Scientist: How does a nanobody grip a surface made mostly of loops, where exposed backbone and polar side chains must give up water and greasy patches are scattered? That is the problem on this plant SCP domain-containing protein.

Target sequence: MVWDANVAAYAQNYANERRGDCNLVHSSGGPYGENLAKGSGDFTGTAAVNSWVGEKASYDHNSNTCAQGAVCGHYTQVVWRNSVKLGCARVQCTNNGWWFVICSYSPRGNYVGQSPY

Starting nanobody: QVQLQESGGGVVGPGGSLRLACAFSGRDINDYDLAWFRQTPGEERDFVAAIAAFDGYISYGDFVEGRFTITRDNAKNTVNLQMNFLKPEDTADYYCAAVPSYDGGRNLFYWGQGTQVTVSS

Colleague: It has to cover the greasy parts while giving buried polar groups new partners. All structures and outcomes here are computed, and none is measured. Numbering runs sequentially along each chain, not by an antibody scheme. At the start, binder F37, F47 and A50 surround target V112, CDR2 lies against target Y111, and binder D33 forms a salt bridge with target R108.

Scientist: Take S to A at position 59 in CDR2 and D to S at position 103 in CDR3. S59 hydrogen-bonds to target Q114, while D103 only grazes target N110.

Colleague: The pair is predicted to be tolerated, with no clear gain, so the starting design stays. A59 and S103 make only glancing contacts, suggesting that the bond to Q114 is dispensable.

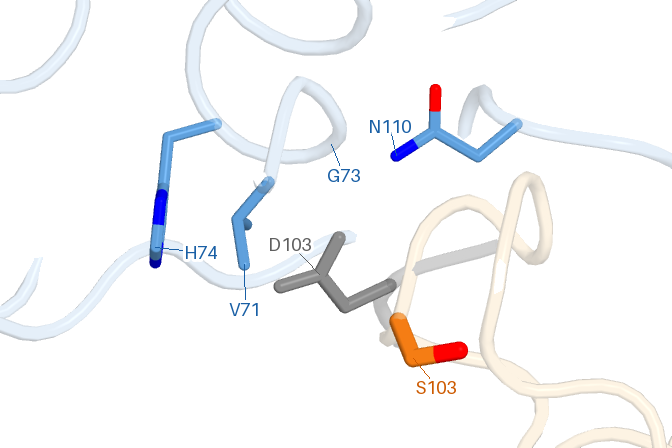
D to S at position 103 near target G73 and N110, with the old side chain gray, the new one orange and target residues blue. Only one of the repeated predictions is pictured each time, with dashes for its possible hydrogen bonds; the text goes by what most predictions agree on, which may be fewer bonds.

Scientist: What about S to Y at position 59, replacing that same partner of target Q114, again with D to S at position 103?

Colleague: Predicted binding is far weaker, with no reliable placement of the nanobody. Only position 59 differs from the previous design, so tyrosine is implicated, probably through its bulk.

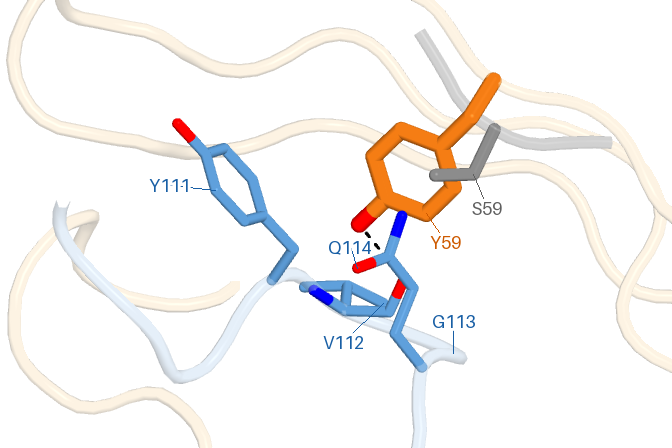
S to Y at position 59, beside target Y111 through Q114.

Scientist: Consider D to Y at position 55 and S to V at position 101. D55 rests on target Y111 and hydrogen-bonds to it; the backbone of S101 bonds to target R108.

Colleague: That is predicted to be severely damaging. No convincing complex emerges, so contacts cannot tell us which change is responsible.

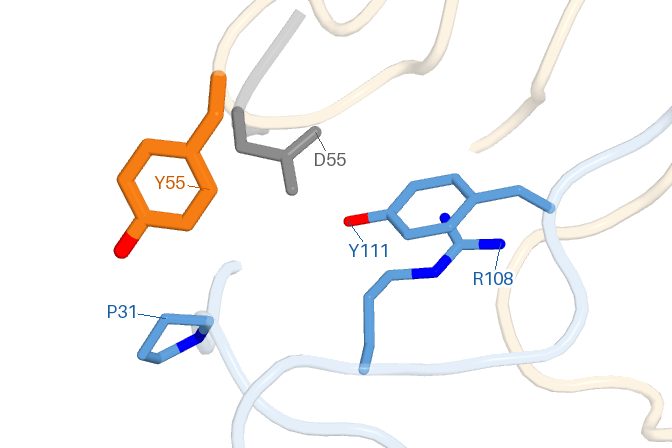
D to Y at position 55, with target P31, R108 and Y111.

Scientist: And D to Y at position 55 with S to E at position 101, the same neighbors of target Y111 and R108?

Colleague: This too is predicted to weaken binding greatly, and the pose is uncertain. Glutamate might seem suited to a nearby arginine, but no rescue appears. The shared tyrosine is a suspect, though both designs also enlarge position 101.

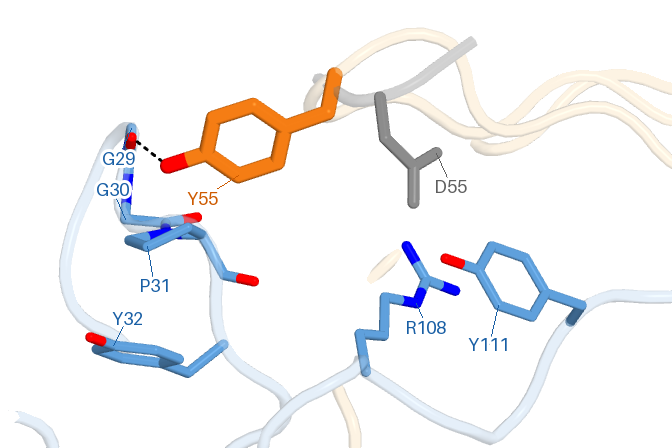
D to Y at position 55, near target G29, Y32, R108 and Y111.

Scientist: Suppose we take A to L at position 50 and S to Q at position 59. A50 sits against target V112, and S59 bonds to target Q114.

Colleague: The changes are predicted to destabilize the complex sharply, leaving no trustworthy pose. Both add volume beside the same target loop, so crowding is plausible.

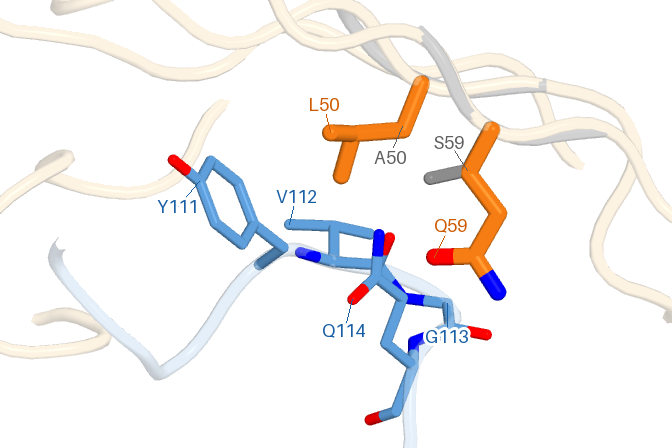
A to L at position 50 and S to Q at position 59, overlaid on the earlier pose near target V112 and Q114.

Scientist: In CDR3, what of G to P at position 105 and R to Y at position 106? Both old residues brush target G73, and G105 also skims target V71.

Colleague: They are predicted to strengthen binding, making this the best design so far. P105 meets target V112, and Y106 nestles against target Y59, N64, C66, G73 and T76. Binder N107 gains hydrogen bonds to the backbone of target C66 and A67. Proline may stiffen the loop while the ring covers an underused patch, but their contributions cannot be separated.

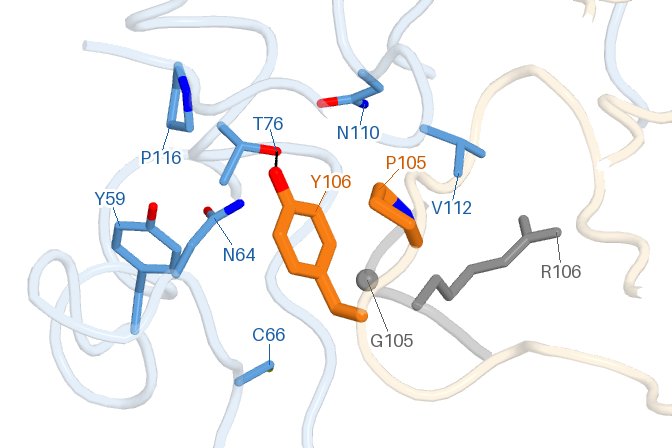
G to P at position 105 and R to Y at position 106, with the old binder overlaid on the new pose near target Y59, C66 and V112.

Scientist: Building on that, try A to G at position 53 and P to F at position 105. A53 hardly reaches target R108, while P105 leans on target V112.

Colleague: Predicted binding is weaker, so neither is kept. G53 remains marginal. F105 reaches target Y59, C66, G73 and their neighbors, while binder Y106 loses target N64, C66 and G73. The two rings seem to compete for one patch.

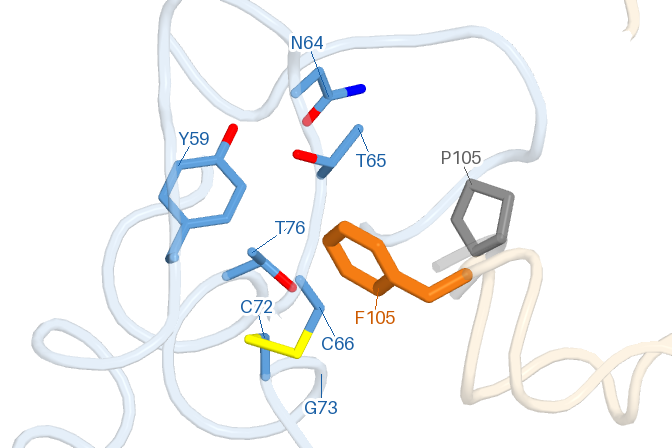
P to F at position 105, with target Y59, C66, G73 and T76.

Scientist: How about Y to V at position 57 and S to A at position 101? Y57 lies on target Y111, and S101 makes its backbone bond to target R108.

Colleague: The pair is predicted to be advantageous and is carried forward. V57 still touches Y111, so a compact hydrophobic group apparently suffices. A101 only grazes target H26 and R108, and binder F54 trades target P31 for S28. These contacts do not clearly explain the gain.

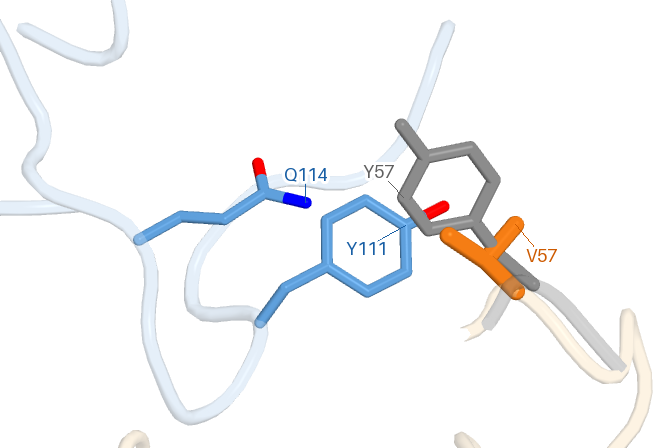
Y to V at position 57, beside target Y111 and Q114.

Scientist: Now S to I at position 59 and G to I at position 104. The serine bonds to target Q114; the glycine is just within reach of target N110.

Colleague: Predicted binding is much weaker. I59 contacts target Y111, G113 and Q114, but I104 finds little. Binder Y102 loses target E34, D103 loses a hydrogen bond to target H26, and Y106 loses target Y59. Branched side chains may be pushing CDR3 out of place.

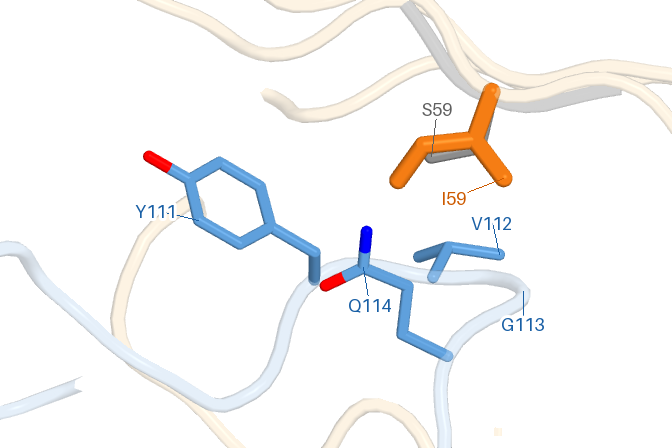
S to I at position 59, against target Y111, G113 and Q114.

Scientist: What happens with Y to G at position 102 and N to D at position 107? Y102 touches target H26, G33 and E34 and hydrogen-bonds to S27 and N110. N107 bonds to the backbone of target A67 and A70.

Colleague: That is predicted to destabilize the complex. G102 keeps only its backbone bond to N110, and D107 merely skims target V71. Glycine has no side chain to offer, and aspartate lacks asparagine's hydrogen-bond donor, so either could matter.

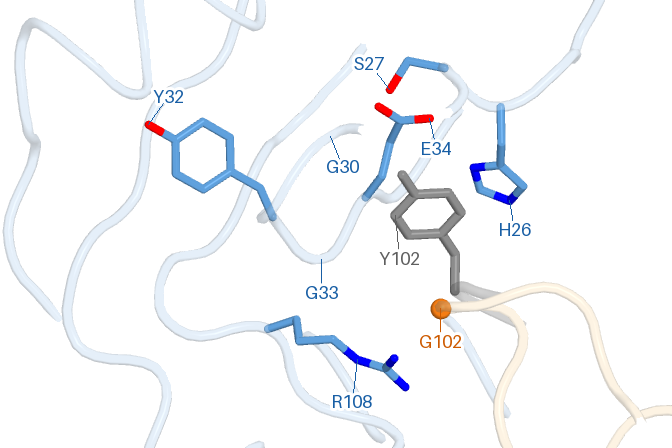
Y to G at position 102, near target H26, S27 and E34.

Scientist: Then take Y to Q at position 102, with those same starting contacts, and F to L at position 109, where the ring touches target V112.

Colleague: Predicted binding is stronger, and this becomes the best design so far. Q102 retains target H26 and E34, its bond to the S27 backbone and its own backbone bond to N110. L109 has no consistent target contact. An amide may suit this polar recess better than a ring, though neither change is tested alone.

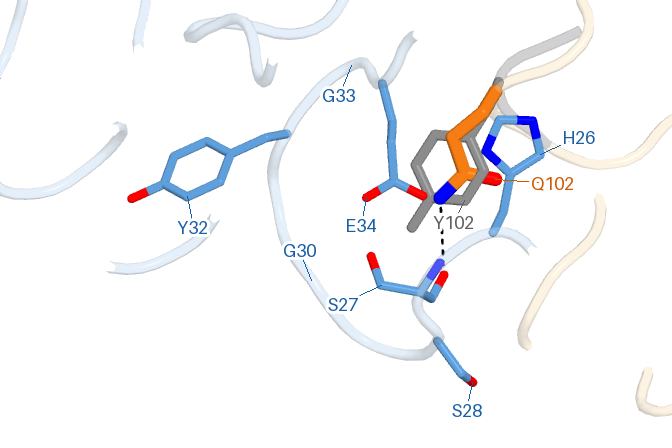
Y to Q at position 102, with target H26, S27 and E34.

Scientist: Consider D to T at position 33 in CDR1 and V to L at position 57. D33 pairs with target R108, and V57 contacts target Y111.

Colleague: This is predicted to be highly damaging, with no dependable pose. Threonine cannot form the salt bridge, the likelier cause, since position 57 accommodates both valine and the larger tyrosine.

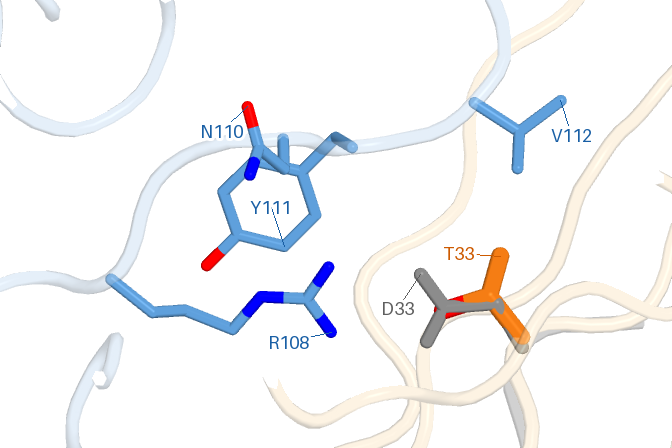
D to T at position 33, overlaid on the earlier pose near target R108 and Y111.

Scientist: And S to H at position 59 with D to S at position 103? S59 bonds to target Q114, and D103 now bonds to target H26.

Colleague: They are predicted to weaken binding. H59 lies against target Y111 and Q114, but both hydrogen bonds go, as does binder Q102's bond to target N110. Histidine may crowd the loop, and D103 may matter more than it does in the starting design.

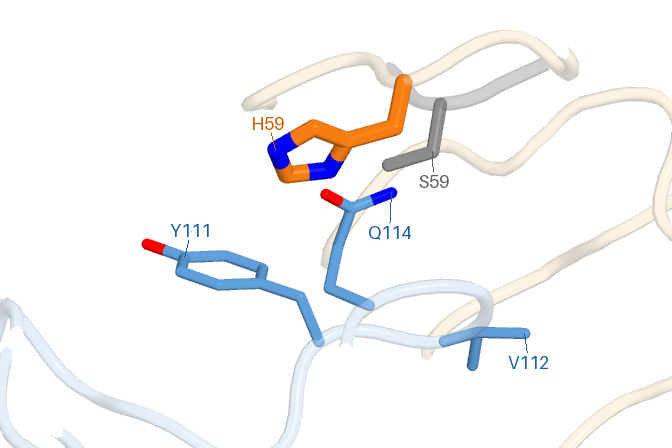
S to H at position 59, beside target Y111 and Q114.

Scientist: What about S to R at position 59 and G to R at position 104, the residues bonding to target Q114 and grazing target N110?

Colleague: Predicted binding is far weaker. R59 touches Q114 without the hydrogen bond, and R104 only brushes the target. Binder Q102 and D103 lose their bonds to target N110 and H26. Long, charged side chains seem to disturb the fit without finding acidic partners.

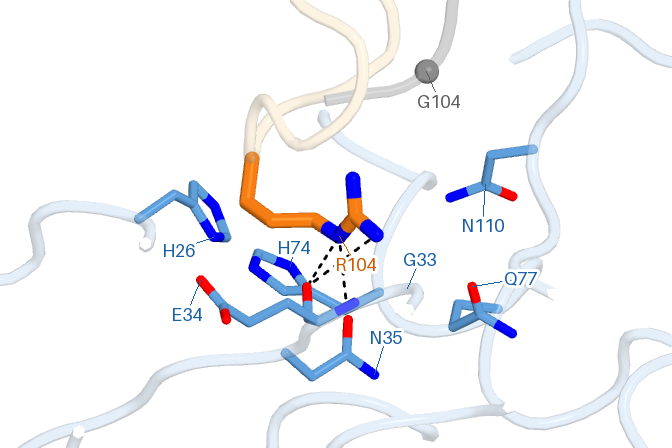
G to R at position 104, with the old binder overlaid on the new pose near target H26, H74 and N110.

Scientist: Try P to S at position 105 and Y to F at position 106. P105 contacts target V112. Y106 covers the patch around target Y59 and C66 and hydrogen-bonds to target N64.

Colleague: The pair is predicted to destabilize the complex greatly. S105 still meets V112, and F106 keeps most of the patch but loses N64. Bonds from binder D31, Q102 and D103 to target S28, N110 and H26 also disappear. Losing proline's rigidity, tyrosine's hydroxyl or both may unsettle the wider interface.

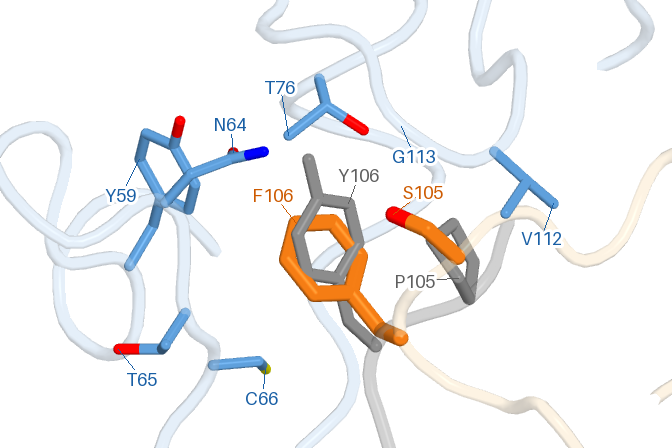
P to S at position 105 and Y to F at position 106, with target Y59, N64 and V112.

Scientist: Suppose we make A to F at position 50 and A to Q at position 101. A50 touches target V112, and A101's backbone bonds to target R108 in this design.

Colleague: That is predicted to weaken binding markedly. F50 adds target Y111, and Q101 bonds to the backbone of target G30. Yet binder S59 loses its bond to target Q114, and Q102 loses its bond to target N110. The added bulk probably shifts the existing fit.

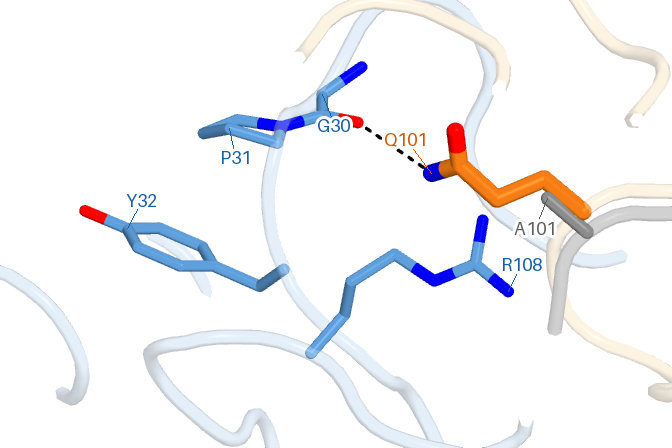
A to Q at position 101, near target G30 and R108.

Scientist: How about A to I at position 50, against target V112, and N to H at position 107, which bonds to the backbone of target A67 and A70?

Colleague: It is predicted to be very damaging, and the binding mode is unresolved. Isoleucine may overfill the space by V112, as leucine and phenylalanine may, while histidine might not reproduce asparagine's bonds.

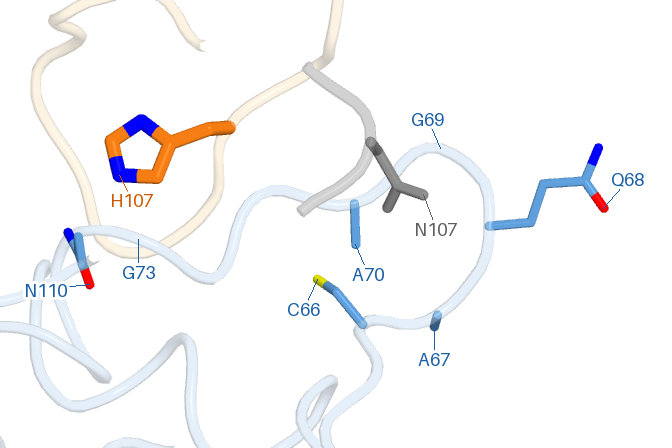
N to H at position 107, overlaid on the earlier pose near target A67 and A70.

Scientist: And D to Y at position 55 with S to Q at position 59, replacing the hydrogen-bond partners of target Y111 and Q114?

Colleague: Predicted binding is much weaker, without a credible pose. Both changes appear in other weakened designs, always with a partner, so neither can be singled out.

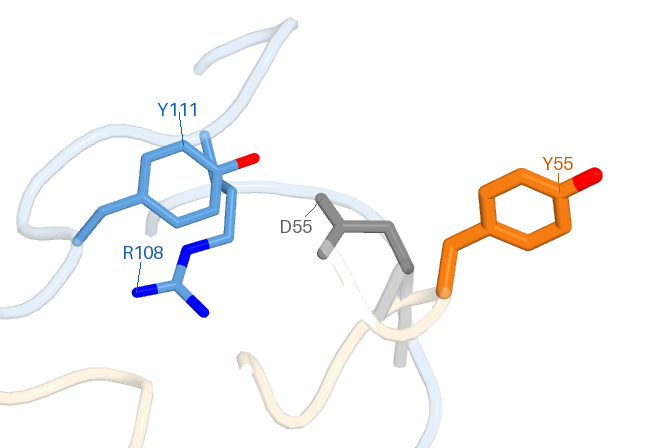
D to Y at position 55, overlaid on the earlier pose near target R108 and Y111.

Scientist: Which design is best overall?

Colleague: The one carrying V57, A101, Q102, P105, Y106 and L109. Its predicted binding is far stronger than the starting design's, and its modelled interface is confident.

Final nanobody: QVQLQESGGGVVGPGGSLRLACAFSGRDINDYDLAWFRQTPGEERDFVAAIAAFDGVISYGDFVEGRFTITRDNAKNTVNLQMNFLKPEDTADYYCAAVPAQDGPYNLLYWGQGTQVTVSS

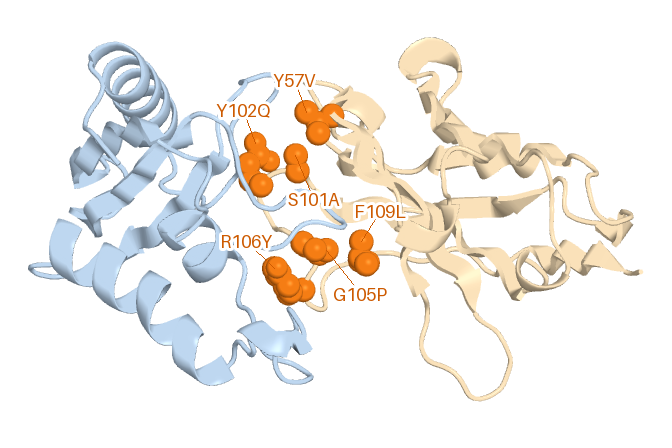
The final complex, with the target pale blue, the binder pale orange and side chains that differ from the start as orange spheres.

Scientist: So what does this target want from a binder?

Colleague: The predictions favor a close hydrophobic fit around target V112, from binder F37, F47, a small A50 and P105. They favor aspartate at binder position 33 for target R108, and aspartate at 55 with a compact V57 for target Y111. In CDR3, they favor Q102 and D103 near target H26, tyrosine at 106 on the patch around target Y59 and N64, and asparagine at 107 for exposed target backbone.

They disfavor bulk at binder positions 50, 55, 59, 101 and 104, a competing ring at 105, and removal of the polar anchors. Because the changes come in pairs, most single-position preferences remain inferences. Still, added contacts often accompany weaker predicted binding when the existing hydrogen bonds are lost.